Mutating a nanobody against a ferredoxin

The target is a ferredoxin from Planctomycetia: MTAEWKYAIRLSDIPESGIAECVIDGRIVALFTVENTIQAVDGICPHQGGSLANGSLHGCVIRCPWHGWEYDIHTGQHQSIPSVCIETFGTRIVNGCVEVKLS

The starting nanobody, numbered sequentially along its chain: QVQLQESGGGLVQAGGSLRLSCAASGSISSFDTMGWYRQAPGKQRELLASIYKETLTSYADSVKDRFTISRDNAKNTVYLQINSLKPEDTAVYYCNSQRIDSRGDVYNYWGQGTQVTVSS

Modelled complex:
């Protein structure tokens, strides 16, 4: 069986910043509204566990608030260290909600 | 009760484009989400694109960068621009709209569908 779509958040509950943190099946997921779409990534920076949803978003790059590690939110790729990548997830909008497809 | 009617389907050669329209027979300004689905023979209905309110969109990976959803509230119409069409895009295309009331209940409205056939 393939991965299932899981409820993440109501669209009306996304802050004006466009950045939200959700817990889905015990996993922390960060959501970013960029270019009129929603991108979903692993919410925990692999360096030391900082919350990416509490970071700074510049264009499509999220900067972790603890030690400044930066990731492209579409690919999950660390902007400086080729071997470091965070997981990204599919998203969809249905019933006024965001759903996320965990791998 | 809102009624939805799709149009703009037809036969087109591979590489071609169509613009599908979904006209509503009532006020759609209160809809939270509108979307397009398709169903090919023998397959499950597939969500292609959604638009929340005026601008926030999502697309299935299979159609990203080729399909564009848009909404014109003044005309009570939702559009799907479908470009670079391939034979595997052949399906019946359905419009959907969704309204969520104050109690959280979701009301779905579906059109009857419009056939898109892409020849090679």
């Amino acid at each position: 069986m393939t991965a299932e779509w899981k409820y993440a958040i109501r669209l009306s509950d996304i802050p004006e910043s466009g950045i939200a943190e959700c817990v889905i099946d015990g996993r922390i997921v960060a959501l970013f509204t960029v270019e009129n779409t929603i991108q979903a990534v692993d919410g925990i920076c692999p360096h030391q566990g900082g919350s990416l949803a509490n970071g700074s978003l510049h264009g499509c790059v999220i900067r972790c608030p603890w030690h400044g590690w930066e990731y492209d939110i579409h690919t999950g790729q660390h902007q400086s260290i080729p071997s470091v990548c965070i997981e990204t997830f599919g998203t969809r909008i249905v019933n006024g909600c965001v759903e996320v497809k965990l791998s | 009760q809102v009624q939805l009617q799709e149009s703009g389907g037809g036969l087109v050669q591979a590489g071609g484009s169509l613009r599908l329209s979904c006209a509503a027979s009532g006020s759609i300004s209160s809809f939270d989400t509108m979307g397009w689905y398709r169903q090919a023979p023998g397959k499950q209905r597939e969500l292609l694109a959604s638009i929340y309110k005026e601008t926030l969109t999502s697309y299935a990976d299979s159609v990203k960068d080729r399909f564009t959803i848009s909404r014109d509230n003044a005309k009570n119409t939702v559009y799907l621009q479908i470009n670079s069409l391939k034979p595997e895009d052949t399906a019946v295309y359905y419009c959907n709209s969704q309204r969520i009331d104050s109690r959280g209940d979701v009301y779905n409205y579906w059109g009857q569908g419009t056939q898109v056939t892409v020849s090679s």

All structures and binding outcomes here come from prediction, and none has been measured.

What does Gln98→Glu, in the nanobody's CDR3, do to the starting design?

Prediction: Computed binding goes up, and this mutant becomes the running best. Gln98 rested against the target's Asn95 and hydrogen-bonded to its side chain and backbone. Glu98 instead bonds to the backbone of both Asn95 and Gly96. A carboxylate is a good acceptor for backbone NH groups, which may explain why it suits this target loop.

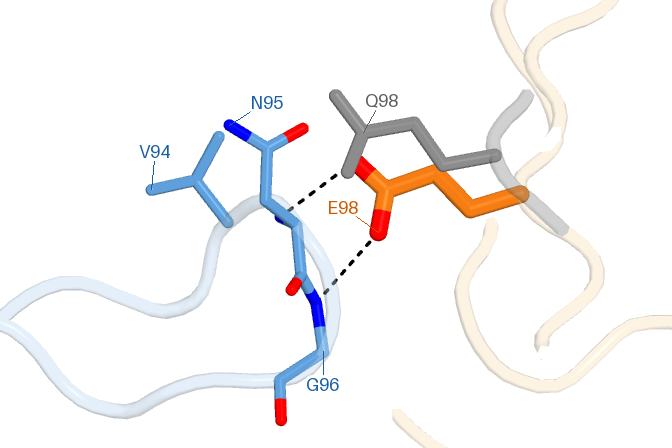
Gln98→Glu beside Asn95 and Gly96, with the old side chain gray, the new one orange and target residues blue. These views use one predicted model apiece and draw its polar contacts as dashes; some don't hold up in repeat predictions, and the text doesn't count them.

With Glu98 in place, how does Ser50→Trp in CDR2 fare?

Prediction: It is predicted to bind far worse, with no reliable bound structure. Ser50 lies against the target's Ile93 and hydrogen-bonds to its backbone. Tryptophan removes the hydroxyl and probably cannot fit so close to that strand.

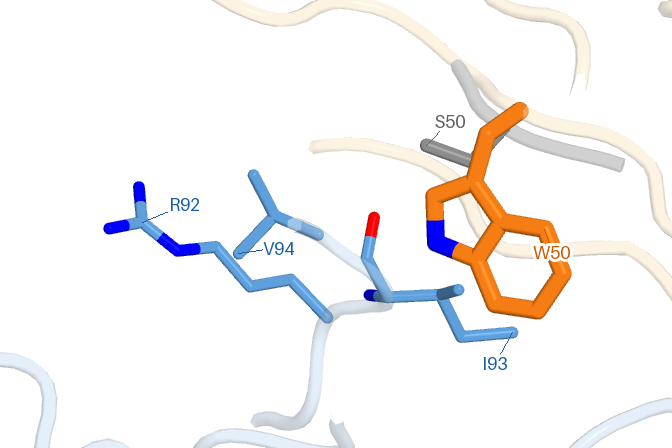
Ser50→Trp laid onto the earlier pose, near target Arg92, Ile93 and Val94.

What follows from Gly104→Lys in CDR3?

Prediction: Computed binding is about the same, so Gly104 stays. Glycine had no consistent contact with the target. Lysine leans on the target's Arg10 but brings one positive charge near another, so packing and repulsion may cancel.

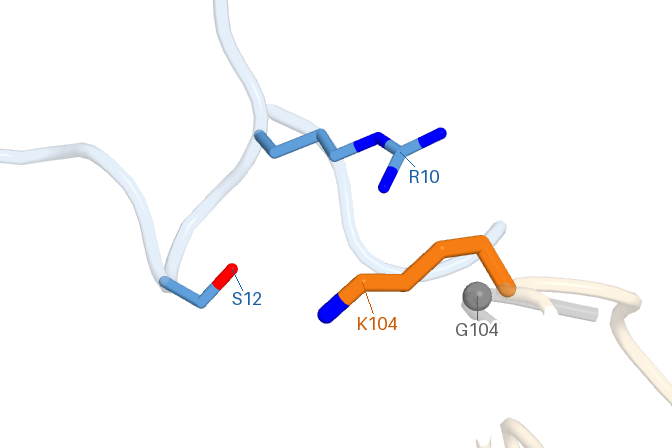
Gly104→Lys with target Arg10 and Ser12.

How does the nanobody respond to Thr33→Ala in CDR1?

Prediction: The modelled interface deteriorates sharply, and the mutant has no convincing placement on the target. Thr33 only grazes the target's Ile93, so lost contact hardly explains the size of the effect. Shrinking this side chain may leave a gap beside a hydrophobic surface.

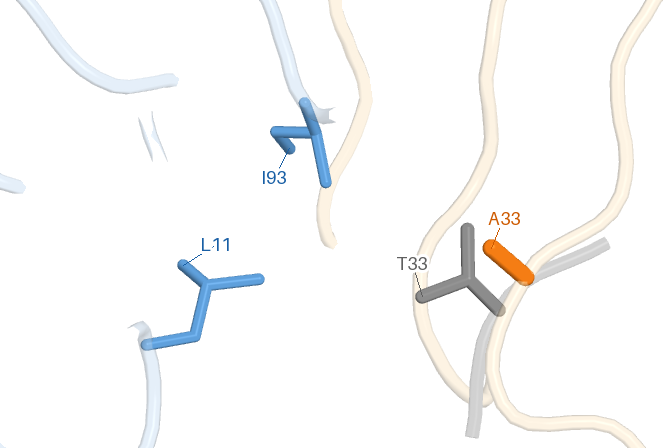
Thr33→Ala with target Leu11 and Ile93.

What is the effect of Tyr52→Met in CDR2?

Prediction: It is expected to reduce affinity greatly, leaving the binding mode uncertain. Tyr52 covers the target's Leu11 and Ile93. Methionine is hydrophobic too, but a flexible chain probably cannot replace the broad, flat face of the ring.

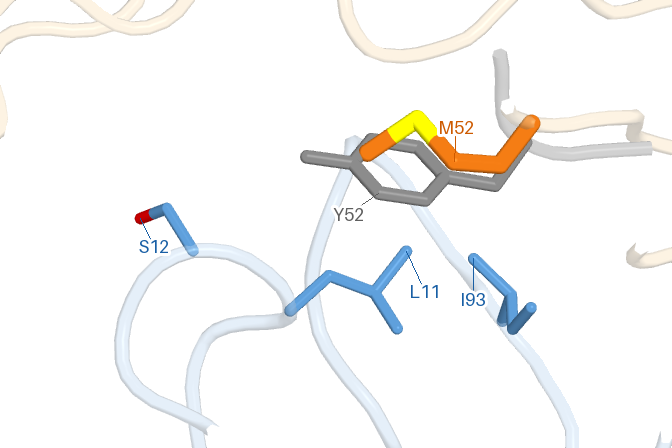
Tyr52→Met with target Leu11, Ser12 and Ile93.

What happens with Ser58→Trp, also in CDR2?

Prediction: Computed binding falls steeply, and no dependable complex emerges. Ser58 sits against the target's Arg92 and Ile93 and, like the nanobody's Ser50, hydrogen-bonds to the Ile93 backbone. A bulky indole would likely break that bond and crowd the strand.

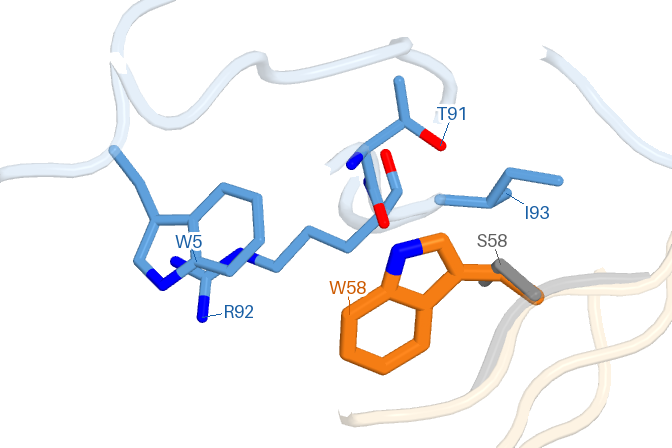
Ser58→Trp laid onto the earlier pose, near target Trp5, Thr91, Arg92 and Ile93.

One position along, how does Tyr59→Trp compare with the running best?

Prediction: This mutant is predicted to bind worse. Tyr59 made no lasting contact with the target, whereas tryptophan reaches the target's Thr37. The contacts do not explain the decline, but they show that touching more of the target need not help.

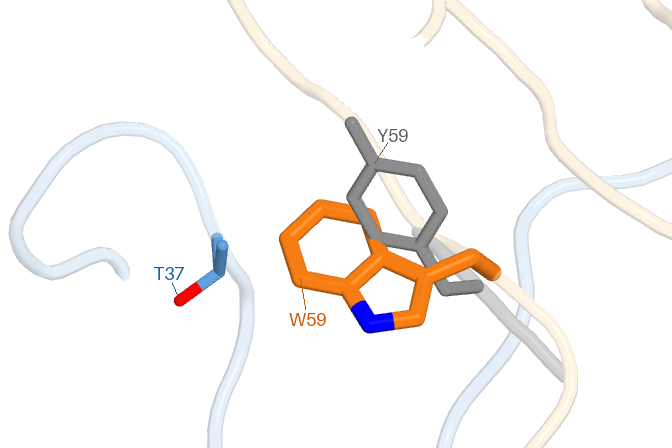
Tyr59→Trp with target Thr37.

What does Leu56→Lys do in CDR2?

Prediction: A large loss of affinity is expected, and the docking becomes unreliable. Leu56 nestles among the target's Asn36, Thr37, Ile38 and Ile93. The two isoleucines make this a greasy spot, which probably favors a branched hydrocarbon over a side chain with a polar, charged end.

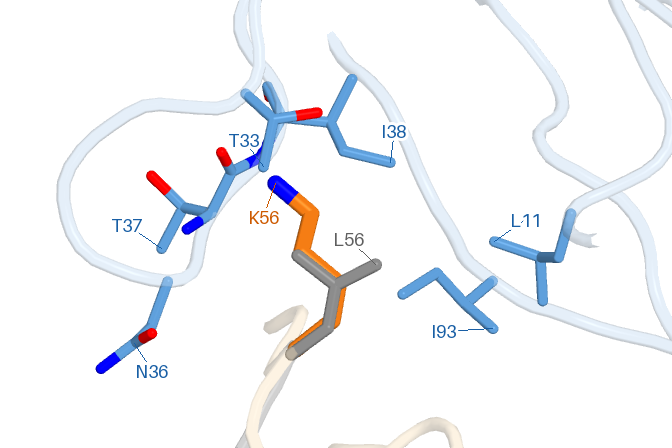
Leu56→Lys laid onto the earlier pose, near target Asn36, Thr37, Ile38 and Ile93.

How does Thr33→Ile in CDR1 fare?

Prediction: It is predicted to bind far better, and the running best now carries both Ile33 and Glu98. Where threonine just brushed the target's Ile93, isoleucine presses against Leu11, Ile93 and Gly96. The nanobody's Glu98 also gains packing against the target's Asn95.

Isoleucine keeps threonine's branched shape but replaces the hydroxyl with a larger, nonpolar group. Taken with the alanine mutant, this suggests a hydrophobic space that threonine only partly fills.

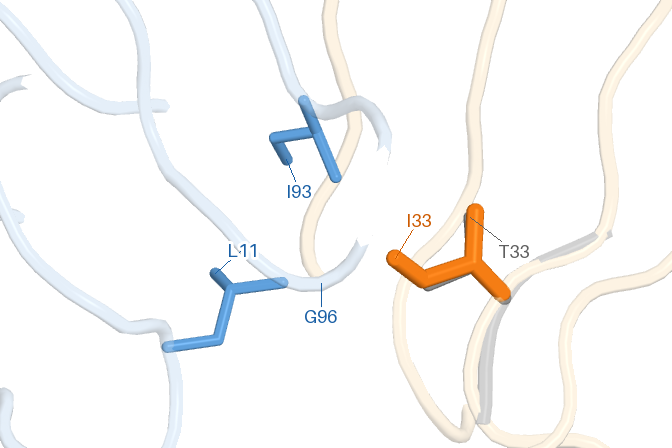
Thr33→Ile with target Leu11, Ile93 and Gly96.

On this new background, what comes of Ser58→Arg?

Prediction: The modelled interface deteriorates badly, with no trustworthy bound arrangement. Serine's hydrogen bond to the target's Ile93 backbone is given up for a long side chain that probably lacks room. Positive charge near the target's Arg92 could add to the cost.

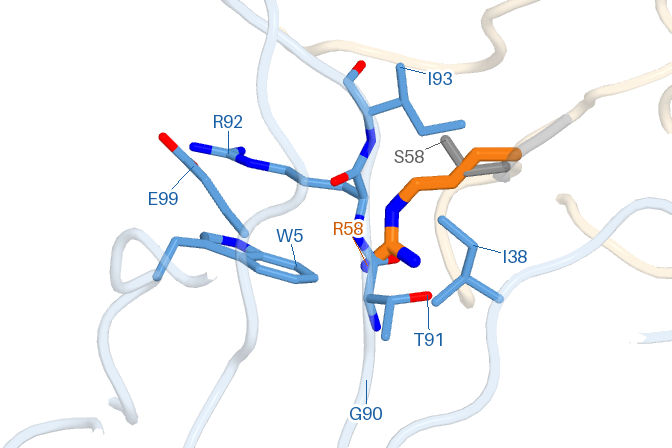
Ser58→Arg laid onto the earlier pose, near target Thr91, Arg92, Ile93 and Glu99.

What about Ser58→Tyr?

Prediction: Computed binding drops a long way, and the nanobody's position is left in doubt. Tyrosine has a hydroxyl, but carries it at the far end of a ring. It is unlikely to reach the target's Ile93 backbone the way serine does.

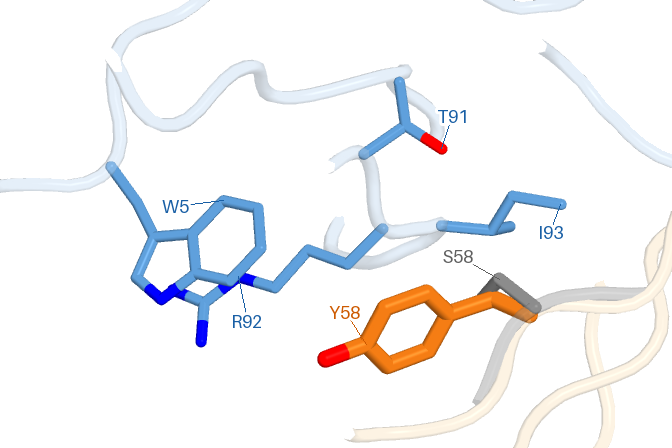
Ser58→Tyr laid onto the earlier pose, near target Trp5, Thr91, Arg92 and Ile93.

How does Ser58→Lys turn out?

Prediction: It is predicted to bind much worse, again without a credible complex. Lysine is slimmer than the aromatic residues, yet much longer than serine. Flexibility does not appear to make up for losing serine's snug fit against the target's Arg92 and Ile93.

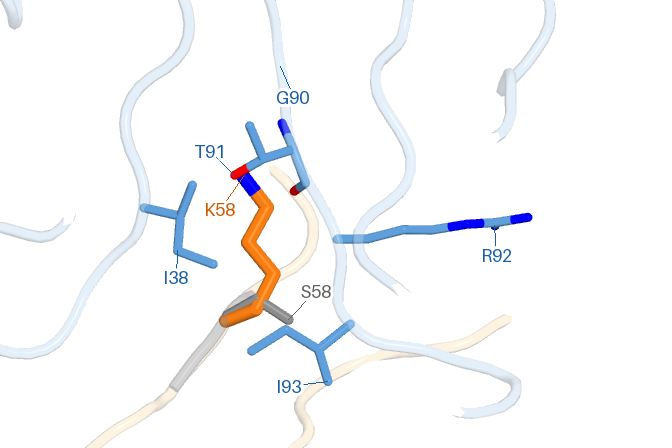
Ser58→Lys laid onto the earlier pose, near target Ile38, Thr91, Arg92 and Ile93.

What is the effect of Thr57→Val in CDR2?

Prediction: Expected affinity is essentially unchanged, and Thr57 is retained. Both residues make the same backbone-to-backbone hydrogen bond with the target's Asn36. That bond needs no side-chain hydroxyl, which probably explains why the similarly shaped valine is tolerated.

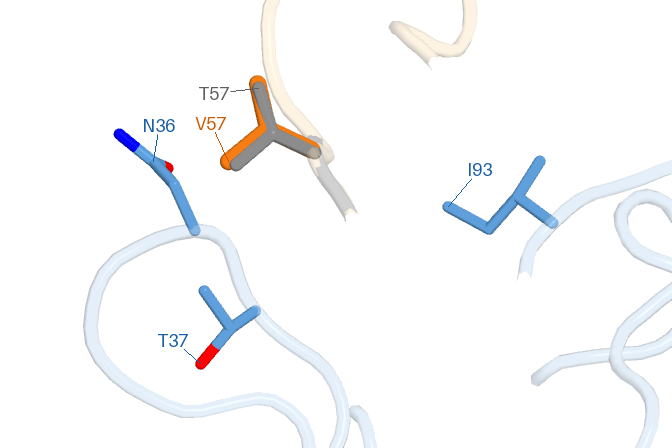
Thr57→Val with target Asn36, Thr37 and Ile93.

What does Ser50→Arg do to the running best?

Prediction: It is expected to reduce affinity severely, and no well-defined binding mode remains. Arginine can donate hydrogen bonds, but from much farther out than serine does when it bonds to the target's Ile93 backbone. As with tryptophan here, excess size is a likely cause.

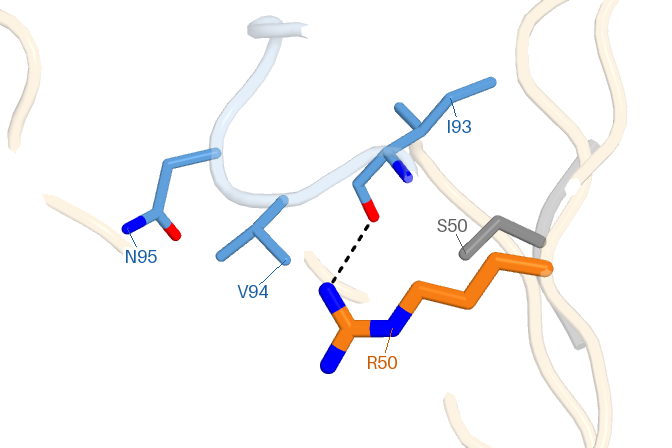
Ser50→Arg with target Ile93, Val94 and Asn95.

How does the nanobody respond to Ser58→Met?

Prediction: Computed binding goes down heavily, and the complex cannot be placed with confidence. Methionine is neither charged nor aromatic, so those properties cannot alone explain the losses at position 58. Every replacement tried is larger than serine and lacks its short reach to a hydroxyl, so crowding and the lost bond to the target's Ile93 cannot be told apart.

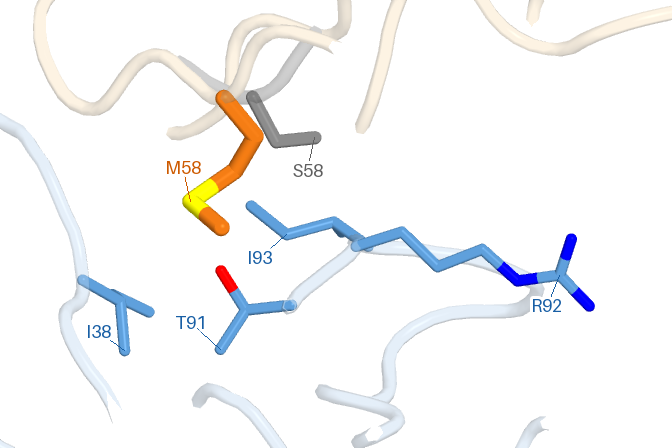
Ser58→Met laid onto the earlier pose, near target Ile38, Thr91, Arg92 and Ile93.

What follows from Leu56→Asn?

Prediction: The mutant is predicted to bind far worse, with its placement unresolved. Asparagine is close to leucine in size and shape, but puts a polar amide where leucine met the target's Ile38 and Ile93. Together with the lysine result, this points to a need for hydrophobic character.

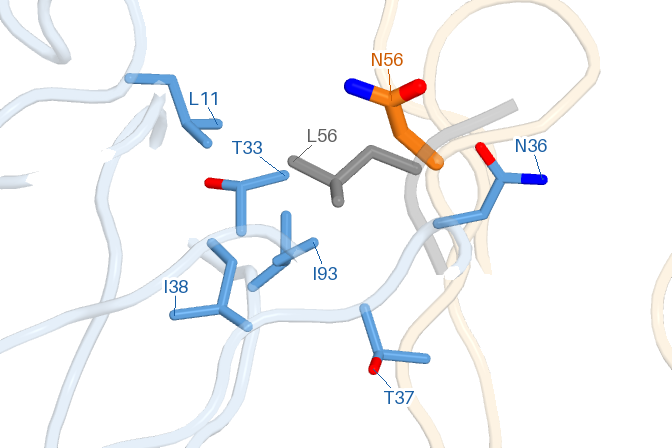
Leu56→Asn laid onto the earlier pose, near target Asn36, Thr37, Ile38 and Ile93.

What happens with Tyr52→His?

Prediction: The modelled interface deteriorates greatly. Histidine still touches the target's Leu11 but loses the contact tyrosine made with Ile93. Its smaller, more polar ring seems unable to span both hydrophobic side chains, so being aromatic is apparently not enough.

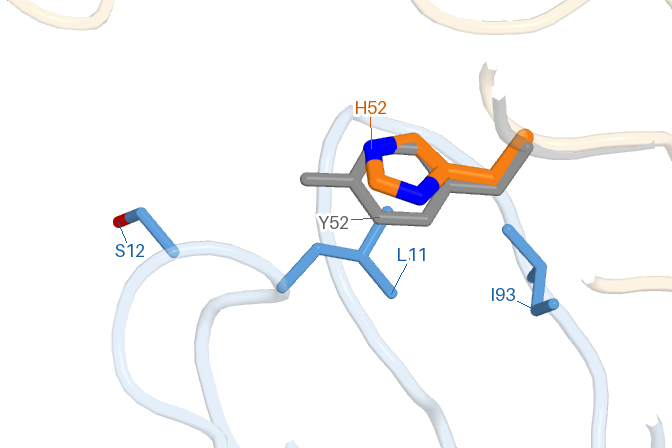
Tyr52→His with target Leu11, Ser12 and Ile93.

How does Tyr52→Ile compare with the running best?

Prediction: A steep fall in affinity is expected, with no dependable bound structure. Isoleucine is nonpolar, but probably too short and the wrong shape to cover the target's Leu11 and Ile93 as tyrosine does. The methionine, histidine and isoleucine mutants together suggest that this position needs a large ring.

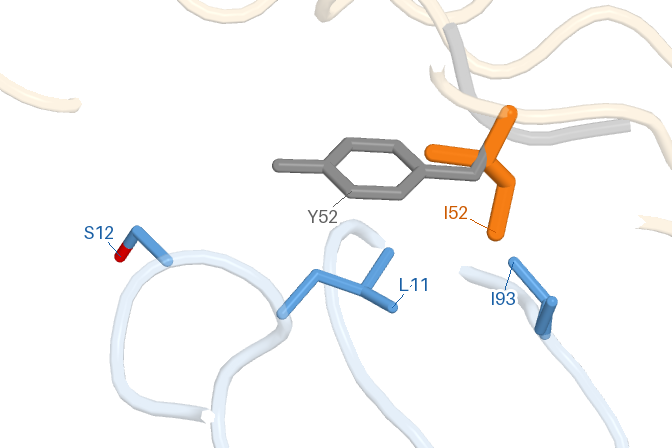
Tyr52→Ile laid onto the earlier pose, near target Leu11, Ser12 and Ile93.

The best design overall carries Gln98→Glu and Thr33→Ile. It has a confidently modelled interface and is predicted to bind far better than the starting nanobody.

Its sequence is: QVQLQESGGGLVQAGGSLRLSCAASGSISSFDIMGWYRQAPGKQRELLASIYKETLTSYADSVKDRFTISRDNAKNTVYLQINSLKPEDTAVYYCNSERIDSRGDVYNYWGQGTQVTVSS

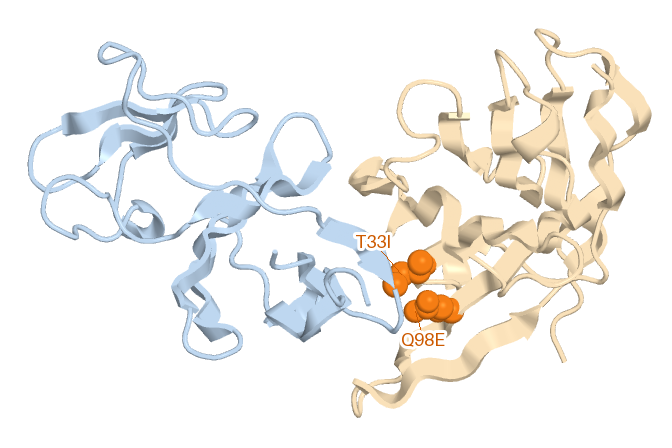
The final complex, with the target pale blue, the nanobody pale orange and the side chains of Ile33 and Glu98 as orange spheres.

What, then, does this target want from a binder?

The predictions favor an interface built around the target's Ile93. Its side chain, with those of Leu11 and Ile38, offers a hydrophobic surface that the nanobody covers with a branched nonpolar residue at 33 (isoleucine), a broad ring at 52 (tyrosine) and leucine at 56. The Ile93 backbone is best met by small hydrogen-bonding side chains, the serines at nanobody positions 50 and 58.

At the target's Asn95 and Gly96 loop, the predictions favor glutamate at nanobody position 98 as a partner for the backbone. The nanobody's Leu47, Ile100 and Val106 add packing against the target's Val94, Gly96 and Asn95 respectively, though none was mutated. Position 57 binds the target's Asn36 through its backbone and accepts either threonine or valine.

The changes to avoid, by these predictions, are larger residues at 50 or 58, polar or charged ones at 56, smaller substitutes for Tyr52, and alanine at 33. New contacts at the edge, from Trp59 or Lys104, bring no computed benefit; the largest predicted gain comes from closer hydrophobic packing beside the target's Leu11 and Ile93.